Biochemist: The target is a DUF1579 domain-containing protein from Tenacibaculum: MKLKLSLILCFLITAFSLQAQTEKEALSKLSFMIGNWKGTSFSFSEKGTKSTEVTEDVDYKMNGSLVILDVKSPWIELHTIISYSVKDQCYYYHPFSKKGLRDKYKSNFEDNVFRVYFSKERRLTFTLTKEGYFHEFGENLKDGKWKKYFEDILKPIQK

The starting design is a 64-residue minibinder: EPDFPFPGDLRIMSDEELKEIGRQLLIVLSGGDESEADDFDPDNFDFFKFQDKYWDLWDKYYNQ

This is the structural model for those sequences.
Amino acid sequence: MKLKLSLILCFLITAFSLQAQTEKEALSKLSFMIGNWKGTSFSFSEKGTKSTEVTEDVDYKMNGSLVILDVKSPWIELHTIISYSVKDQCYYYHPFSKKGLRDKYKSNFEDNVFRVYFSKERRLTFTLTKEGYFHEFGENLKDGKWKKYFEDILKPIQK
Amino acid sequence: EPDFPFPGDLRIMSDEELKEIGRQLLIVLSGGDESEADDFDPDNFDFFKFQDKYWDLWDKYYNQ
Repeated sequence: MKLKLSLILCFLITAFSLQAQTEKEALSKLSFMIGNWKGTSFSFSEKGTKSTEVTEDVDYKMNGSLVILDVKSPWIELHTIISYSVKDQCYYYHPFSKKGLRDKYKSNFEDNVFRVYFSKERRLTFTLTKEGYFHEFGENLKDGKWKKYFEDILKPIQK
Repeated sequence: EPDFPFPGDLRIMSDEELKEIGRQLLIVLSGGDESEADDFDPDNFDFFKFQDKYWDLWDKYYNQ
């Protein structure tokens, strides 16, 4: 009885110790995104570069169990939810357009960079610039190299 | 509001989705002109070329 109970208790303590992080803990790592941001969105093409003004508002919701991103420009309007799945041990990026939910995409946070994977050939990266500006860019894998198709660089503003 | 994505919305659509529906997007954006999608080839998909075509049609039909 004593040895069997001790082994069961040790297993339970080990099982709790193996739980890497909660939803709230995982999303707290995305605090660098939080704020009200304004700046320039660039779209890159073979014909050159287009640019426009963009705003992005990023907040915690549900007591830190979600991150909400609202981006708006003449080119785009998205409401995005970032969640964390303890079961899957990853983040999910859930963009909603005026046409509703597009899809949900696996995401991770590694080396102070948040990445979203649309496919093995297409990804988003979220980080800060050296100046502390909100930095988002999209890349497509072309000829074995990651090539940007858009880039947003946004400064903090007060609302 | 148009029944097709804004040009920026393409940014969060996967290549798999764009290969599947890209021809129809070009046709809808052009007001049903199937000839605007004649060069669309899902087996040789290039996102940059698709984005350029989408911008050209957007500017032609909806840039007011």

Where do they meet?

Structural biologist: On the target's strands and adjoining loops. The binder's first helix lies by target Trp75, Leu78, Phe118 and Asp152, while its fourth runs past target Tyr149, Ser45 and Lys50. All structures and binding changes here are computed, not measured.

Biochemist: Could D9E give the binder a tighter hold than our first reference, the starting design?

Structural biologist: No, the predicted hold stays similar. In the first helix, binder Asp9 only grazes the target. The longer glutamate reaches target Ile76 and forms a salt bridge with Arg102, but some packing elsewhere is lost. The reference stays.

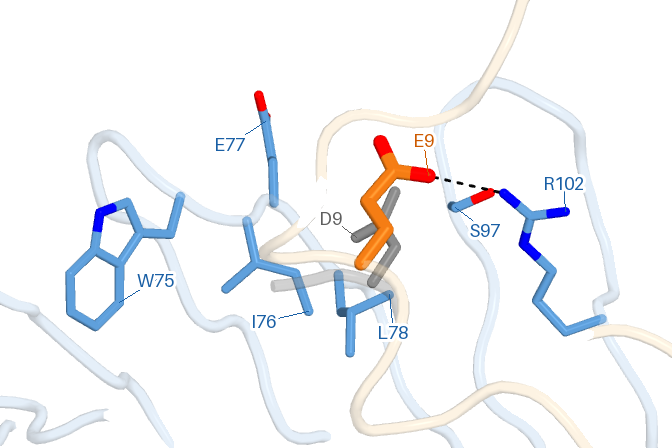
D9E, old side chain gray and new orange, with target Ile76, Leu78 and Arg102 in blue. These views use one predicted model apiece and draw its polar contacts as dashes; the text counts only contacts that most of the models share.

Biochemist: Is the R11L+D52L variant a stronger binder?

Structural biologist: No, it's predicted to be far weaker. Binder Arg11 pairs with target Asp152, hydrogen-bonds to Ser41 and rests against Tyr149 and Phe150; binder Asp52 hydrogen-bonds to target Ser45. Leucine side chains cannot supply those polar links, which may explain the loss, but the variant has no reliable placement and neither edit is isolated.

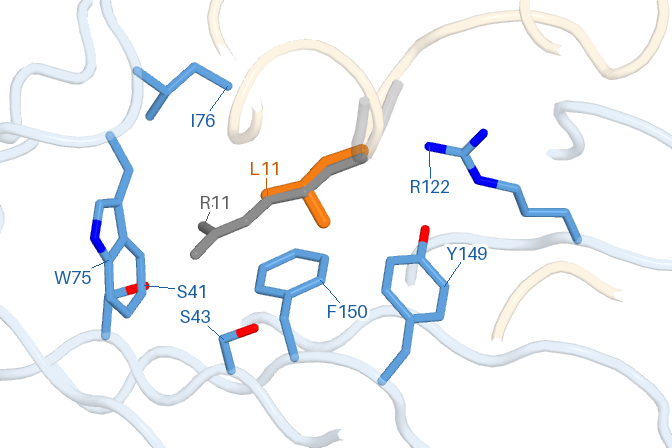
R11L beside target Ser41, Tyr149 and Phe150.

Biochemist: I need a binder at least as good as the reference. Does P7R+L10M+I12K+F48R clear that bar?

Structural biologist: No, it falls far short in the prediction. Binder Ile12 nestles against target Leu78, Pro95 and Phe118, and binder Phe48 against target Tyr149 and several lysines. Positive charges probably suit neither spot, though with four edits and an uncertain pose, the cause stays open.

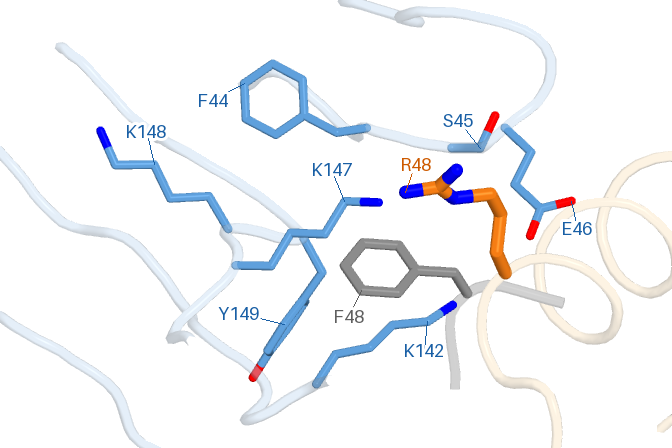
F48R overlaid on the earlier pose, near target Lys142, Lys147 and Tyr149.

Biochemist: Could F6L+F48M tighten the hold?

Structural biologist: Yes, the modelled hold is tighter, and this becomes the reference. In the binder's opening loop, Phe6 leans on target Lys98, whereas Leu6 meets Trp75 and Ile76, plausibly better hydrophobic partners. Binder Met48 keeps only target Tyr149 from the ring's broad footprint. Both edits carry forward, their separate effects unknown.

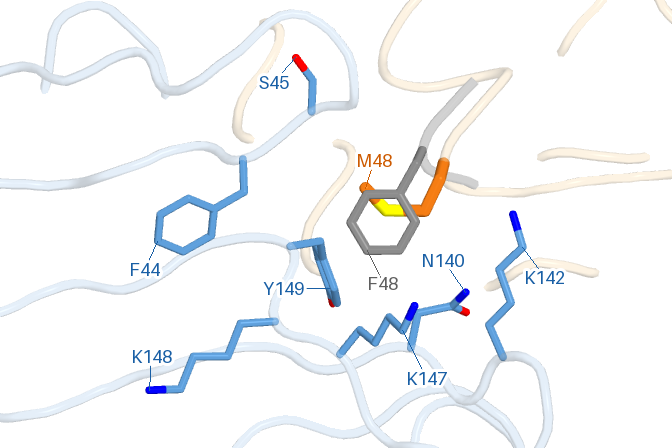
F48M beside target Asn140, Lys142 and Tyr149.

Biochemist: Does I12E+Q51R bind more strongly?

Structural biologist: No, computed binding is much weaker, with no dependable pose. Glutamate brings a charge to the hydrophobic patch that binder Ile12 occupies, a likely penalty. Replacing binder Gln51 may also cost its hydrogen bond to the backbone of target Phe44.

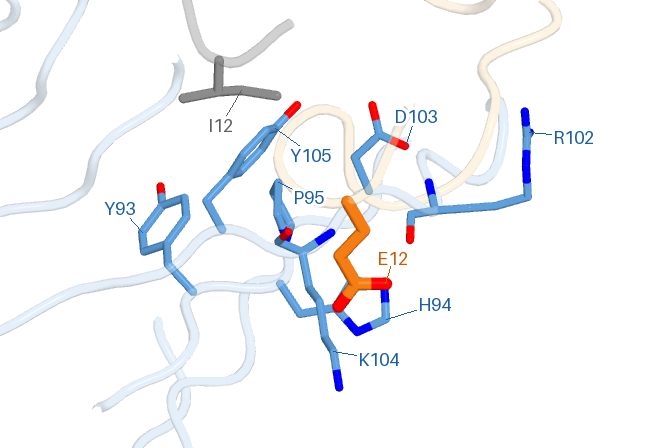
I12E overlaid on the earlier pose, near target Tyr93, Pro95 and Tyr105.

Biochemist: Is D3V+L6F+I12A+W55F at least as good as the reference?

Structural biologist: No, it's predicted to fall well below, and its placement is uncertain. Alanine may leave binder Ile12's niche underfilled. The variant also replaces binder Leu6 and shrinks Trp55, which lies against target Lys50 and Trp75, so several packing losses could add up.

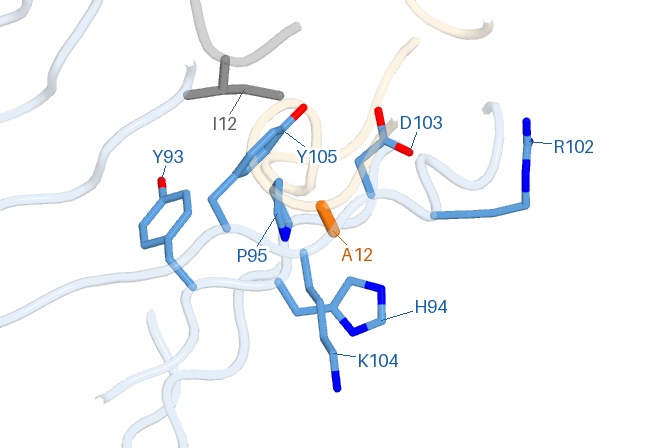
I12A overlaid on the earlier pose, near target Tyr93, Pro95 and Tyr105.

Biochemist: Could G8L give a firmer grip?

Structural biologist: No, the expected grip is far looser. Binder Gly8 makes a backbone-to-backbone hydrogen bond with target Trp75. Leucine keeps it and adds packing against Trp75 and Ile76, while binder Ser14 loses touch with target Tyr105. The contacts hardly explain so large a drop; perhaps this turn needs glycine's small size or flexibility.

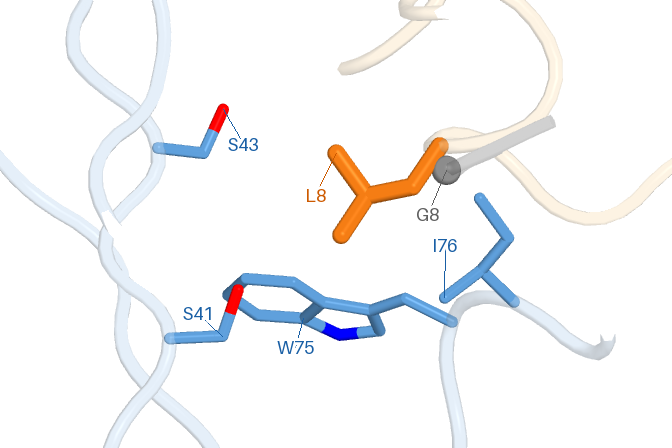
G8L beside target Trp75 and Ile76.

Biochemist: Is the Q51I variant stronger?

Structural biologist: No, it's predicted to bind about as well, so the reference stays. In the fourth helix, binder Gln51 gives up its hydrogen bond to target Phe44, and isoleucine finds no lasting partner. That bond appears dispensable.

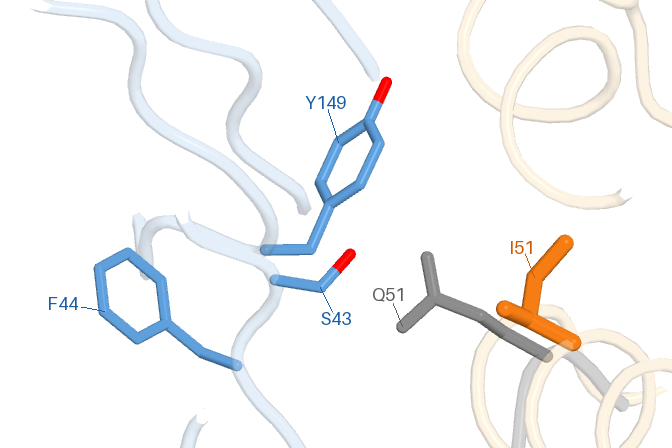
Q51I beside target Ser43, Phe44 and Tyr149.

Biochemist: Does F47L meet the reference's standard?

Structural biologist: No, its modelled binding falls short. Binder Phe47, in the fourth helix, sits against target Arg122 and Tyr149, and so does leucine. The ring may cover them better in this background, but the unchanged partners don't settle the reason.

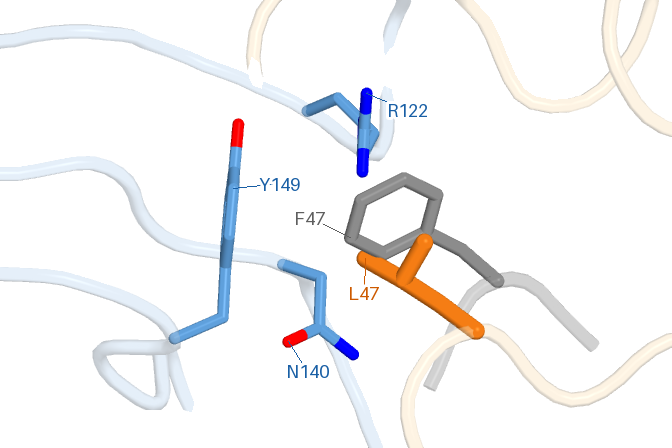
F47L beside target Arg122, Asn140 and Tyr149.

Biochemist: Could P2A+L6I+R11P+I12M hold the target more tightly?

Structural biologist: No, the predicted hold is far looser, without a trustworthy pose. Proline removes the charge that binder Arg11 offers target Asp152, along with a backbone hydrogen-bond donor, and may distort the first helix. It is a plausible culprit, though binder Leu6 and Ile12 also provide packing that could suffer.

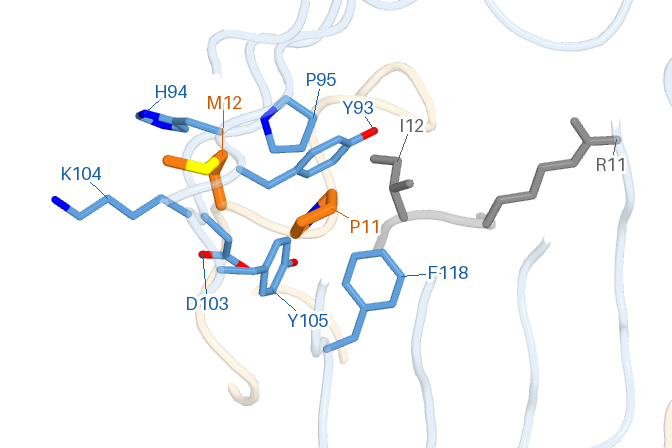
R11P and I12M overlaid on the earlier pose, with target Pro95, Tyr105 and Phe118.

Biochemist: Does R11K+D59Q make a stronger binder?

Structural biologist: No, a weaker one is predicted. Binder Lys11 still lies against target Tyr149 and Phe150 but misses Ser41 and Asp152, suggesting that arginine's forked tip matters beyond its charge. However, binder Gln59 also loses aspartate's salt bridge to target Lys50, so either edit could be responsible.

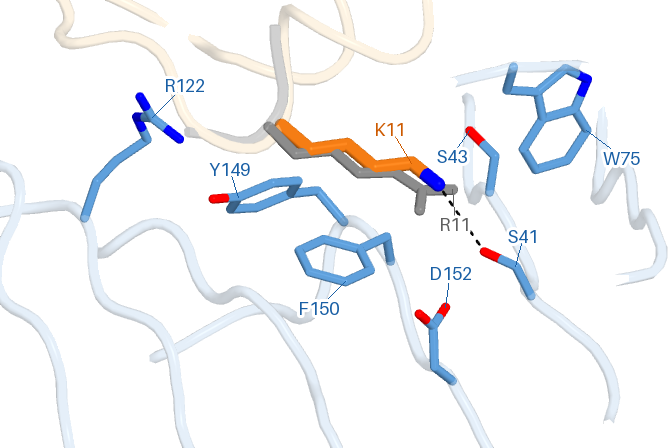
R11K beside target Ser41, Phe150 and Asp152.

Biochemist: Does F47E at least match the reference?

Structural biologist: No, computed binding falls short. Binder Phe47's contacts with target Arg122 and Tyr149 give way to one with Asn140. Glutamate forms no salt bridge with that arginine, so it seems to surrender nonpolar packing for little return.

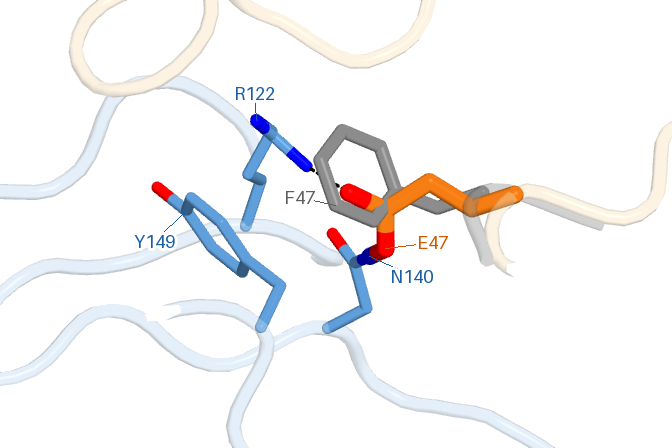
F47E near target Arg122, Asn140 and Tyr149, with the old binder overlaid on the new pose.

Biochemist: Could L6Y tighten the grip?

Structural biologist: No, the modelled grip loosens. Binder Leu6 fits against target Trp75 and Ile76, whereas tyrosine only brushes Trp75, Lys98 and Lys99. The original phenylalanine also misses that packing, so the spot seems to prefer leucine to a rigid ring.

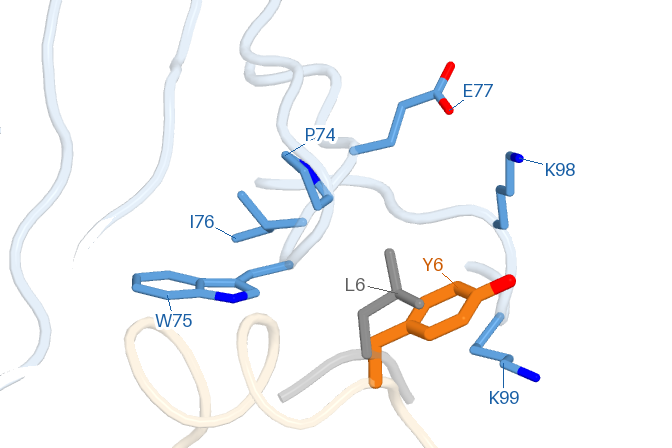
L6Y beside target Trp75, Ile76 and Lys98.

Biochemist: Is D9G+L10F+R11P+D15M a stronger binder?

Structural biologist: No, it's expected to be far weaker, and no convincing arrangement emerges. Binder Asp9 and Leu10 have little contact to lose, but binder Arg11 and Asp15 form salt bridges with target Asp152 and Arg122, respectively. Removing both, while putting glycine and proline into a helix, probably undermines this region.

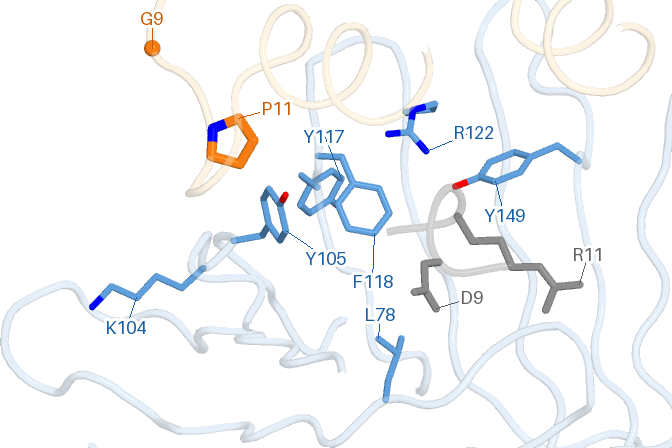
R11P and D9G overlaid on the earlier pose, with target Leu78, Arg122 and Tyr149.

Biochemist: Does I12V clear the bar the reference sets?

Structural biologist: Yes, it's predicted to surpass it, and becomes the reference. Binder Val12 keeps target Leu78, Pro95 and Phe118, trades Leu101 for Tyr93 and loses a backbone hydrogen bond to Tyr105. Next door, binder Arg11 gains a salt bridge with target Glu136. Still branched and hydrophobic but one carbon smaller, valine may let this segment seat better.

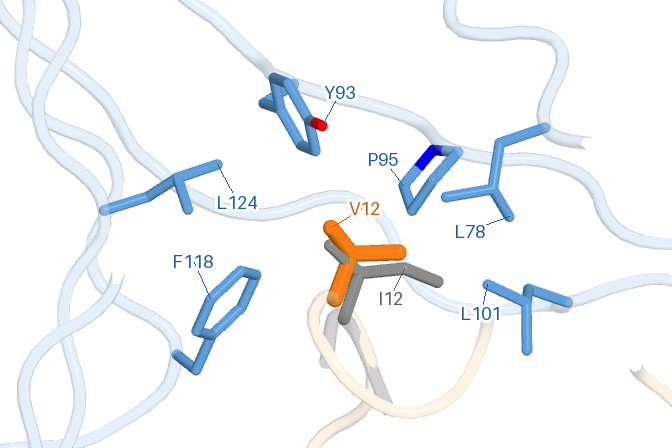
I12V among target Leu78, Tyr93, Pro95 and Phe118.

Biochemist: Could E36A+F47L+M48F+Q51L give a tighter hold?

Structural biologist: Yes, a tighter hold is predicted, making this the reference. Where binder Met48 touches only target Tyr149, the restored Phe48 also reaches Ser45, Glu46, Asn140, Lys142, Lys147 and Lys148, and its backbone bonds to that of Glu46. A broad ring can lie along lysine's hydrocarbon stem, which may help.

Binder Leu47 meets target Asn140 and Tyr149, binder Leu51 only skims the surface, and position 36 has no steady contact before or after. No edit is isolated, and F47L, unfavorable alone earlier, may simply be offset.

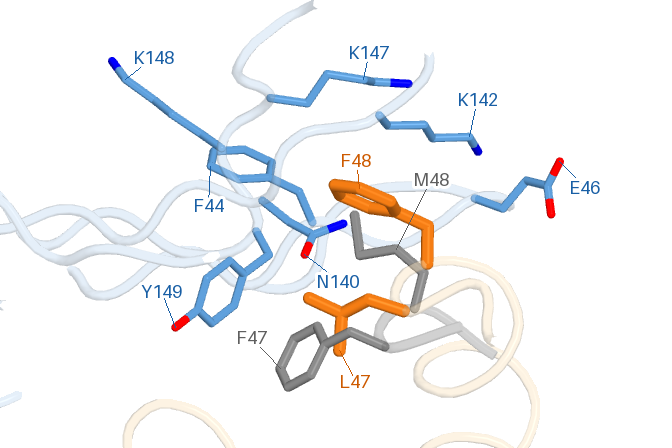
M48F and F47L beside target Asn140, Lys142, Lys147 and Tyr149.

Biochemist: Is the F4Y+D9L+M13R+F48M variant stronger?

Structural biologist: No, it's predicted to be much weaker, with its pose unresolved. In the reference, binder Asp9 hydrogen-bonds to the backbone of target Glu77, and binder Met13 rests on target Leu101. Leucine cannot make that side-chain bond, arginine brings a like charge near target Arg122, and binder Phe48's ring is gone. Any of these could contribute.

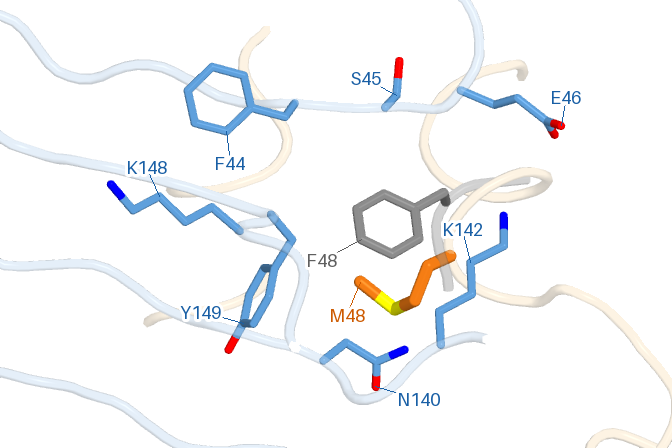
F48M overlaid on the earlier pose, near target Glu46, Lys142 and Tyr149.

Biochemist: Which design comes out best overall?

Structural biologist: The one carrying F6L+I12V+E36A+F47L+Q51L, with a confidently modelled interface and far better predicted binding than the start: EPDFPLPGDLRVMSDEELKEIGRQLLIVLSGGDESAADDFDPDNFDLFKFLDKYWDLWDKYYNQ

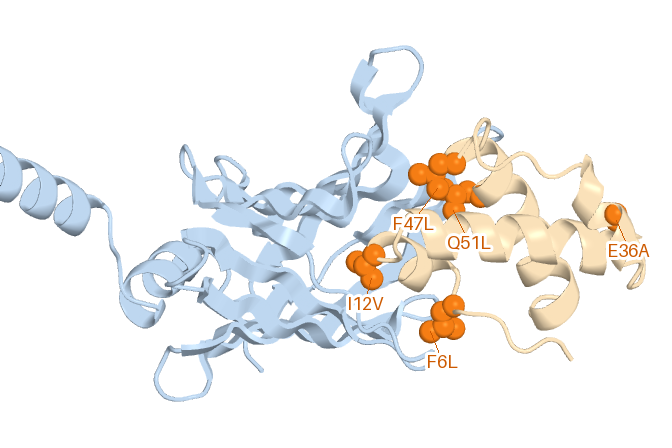
The final complex, target pale blue and binder pale orange, with side chains that differ from the start as orange spheres.

Biochemist: So what does this target want from a binder?

Structural biologist: The predictions favor compact hydrophobic side chains early in the binder: leucine at 6 against target Trp75 and Ile76, and valine at 12 against target Leu78, Tyr93, Pro95 and Phe118, with glycine kept at 8. Single edits support all three. They also favor arginine at 11, reaching target Glu136 and Asp152, though that evidence comes from combined edits.

On the binder's fourth helix, the favored design has a nonpolar residue at 47 and phenylalanine at 48 around target Tyr149, tryptophan at 55 against target Trp75, and aspartates facing target Lys47 and Lys50. Binder position 51 appears tolerant.

The predictions argue against leucine at 8, tyrosine at 6 and glutamate at 47 and, less directly, against replacing binder Arg11 or putting a charge at 12.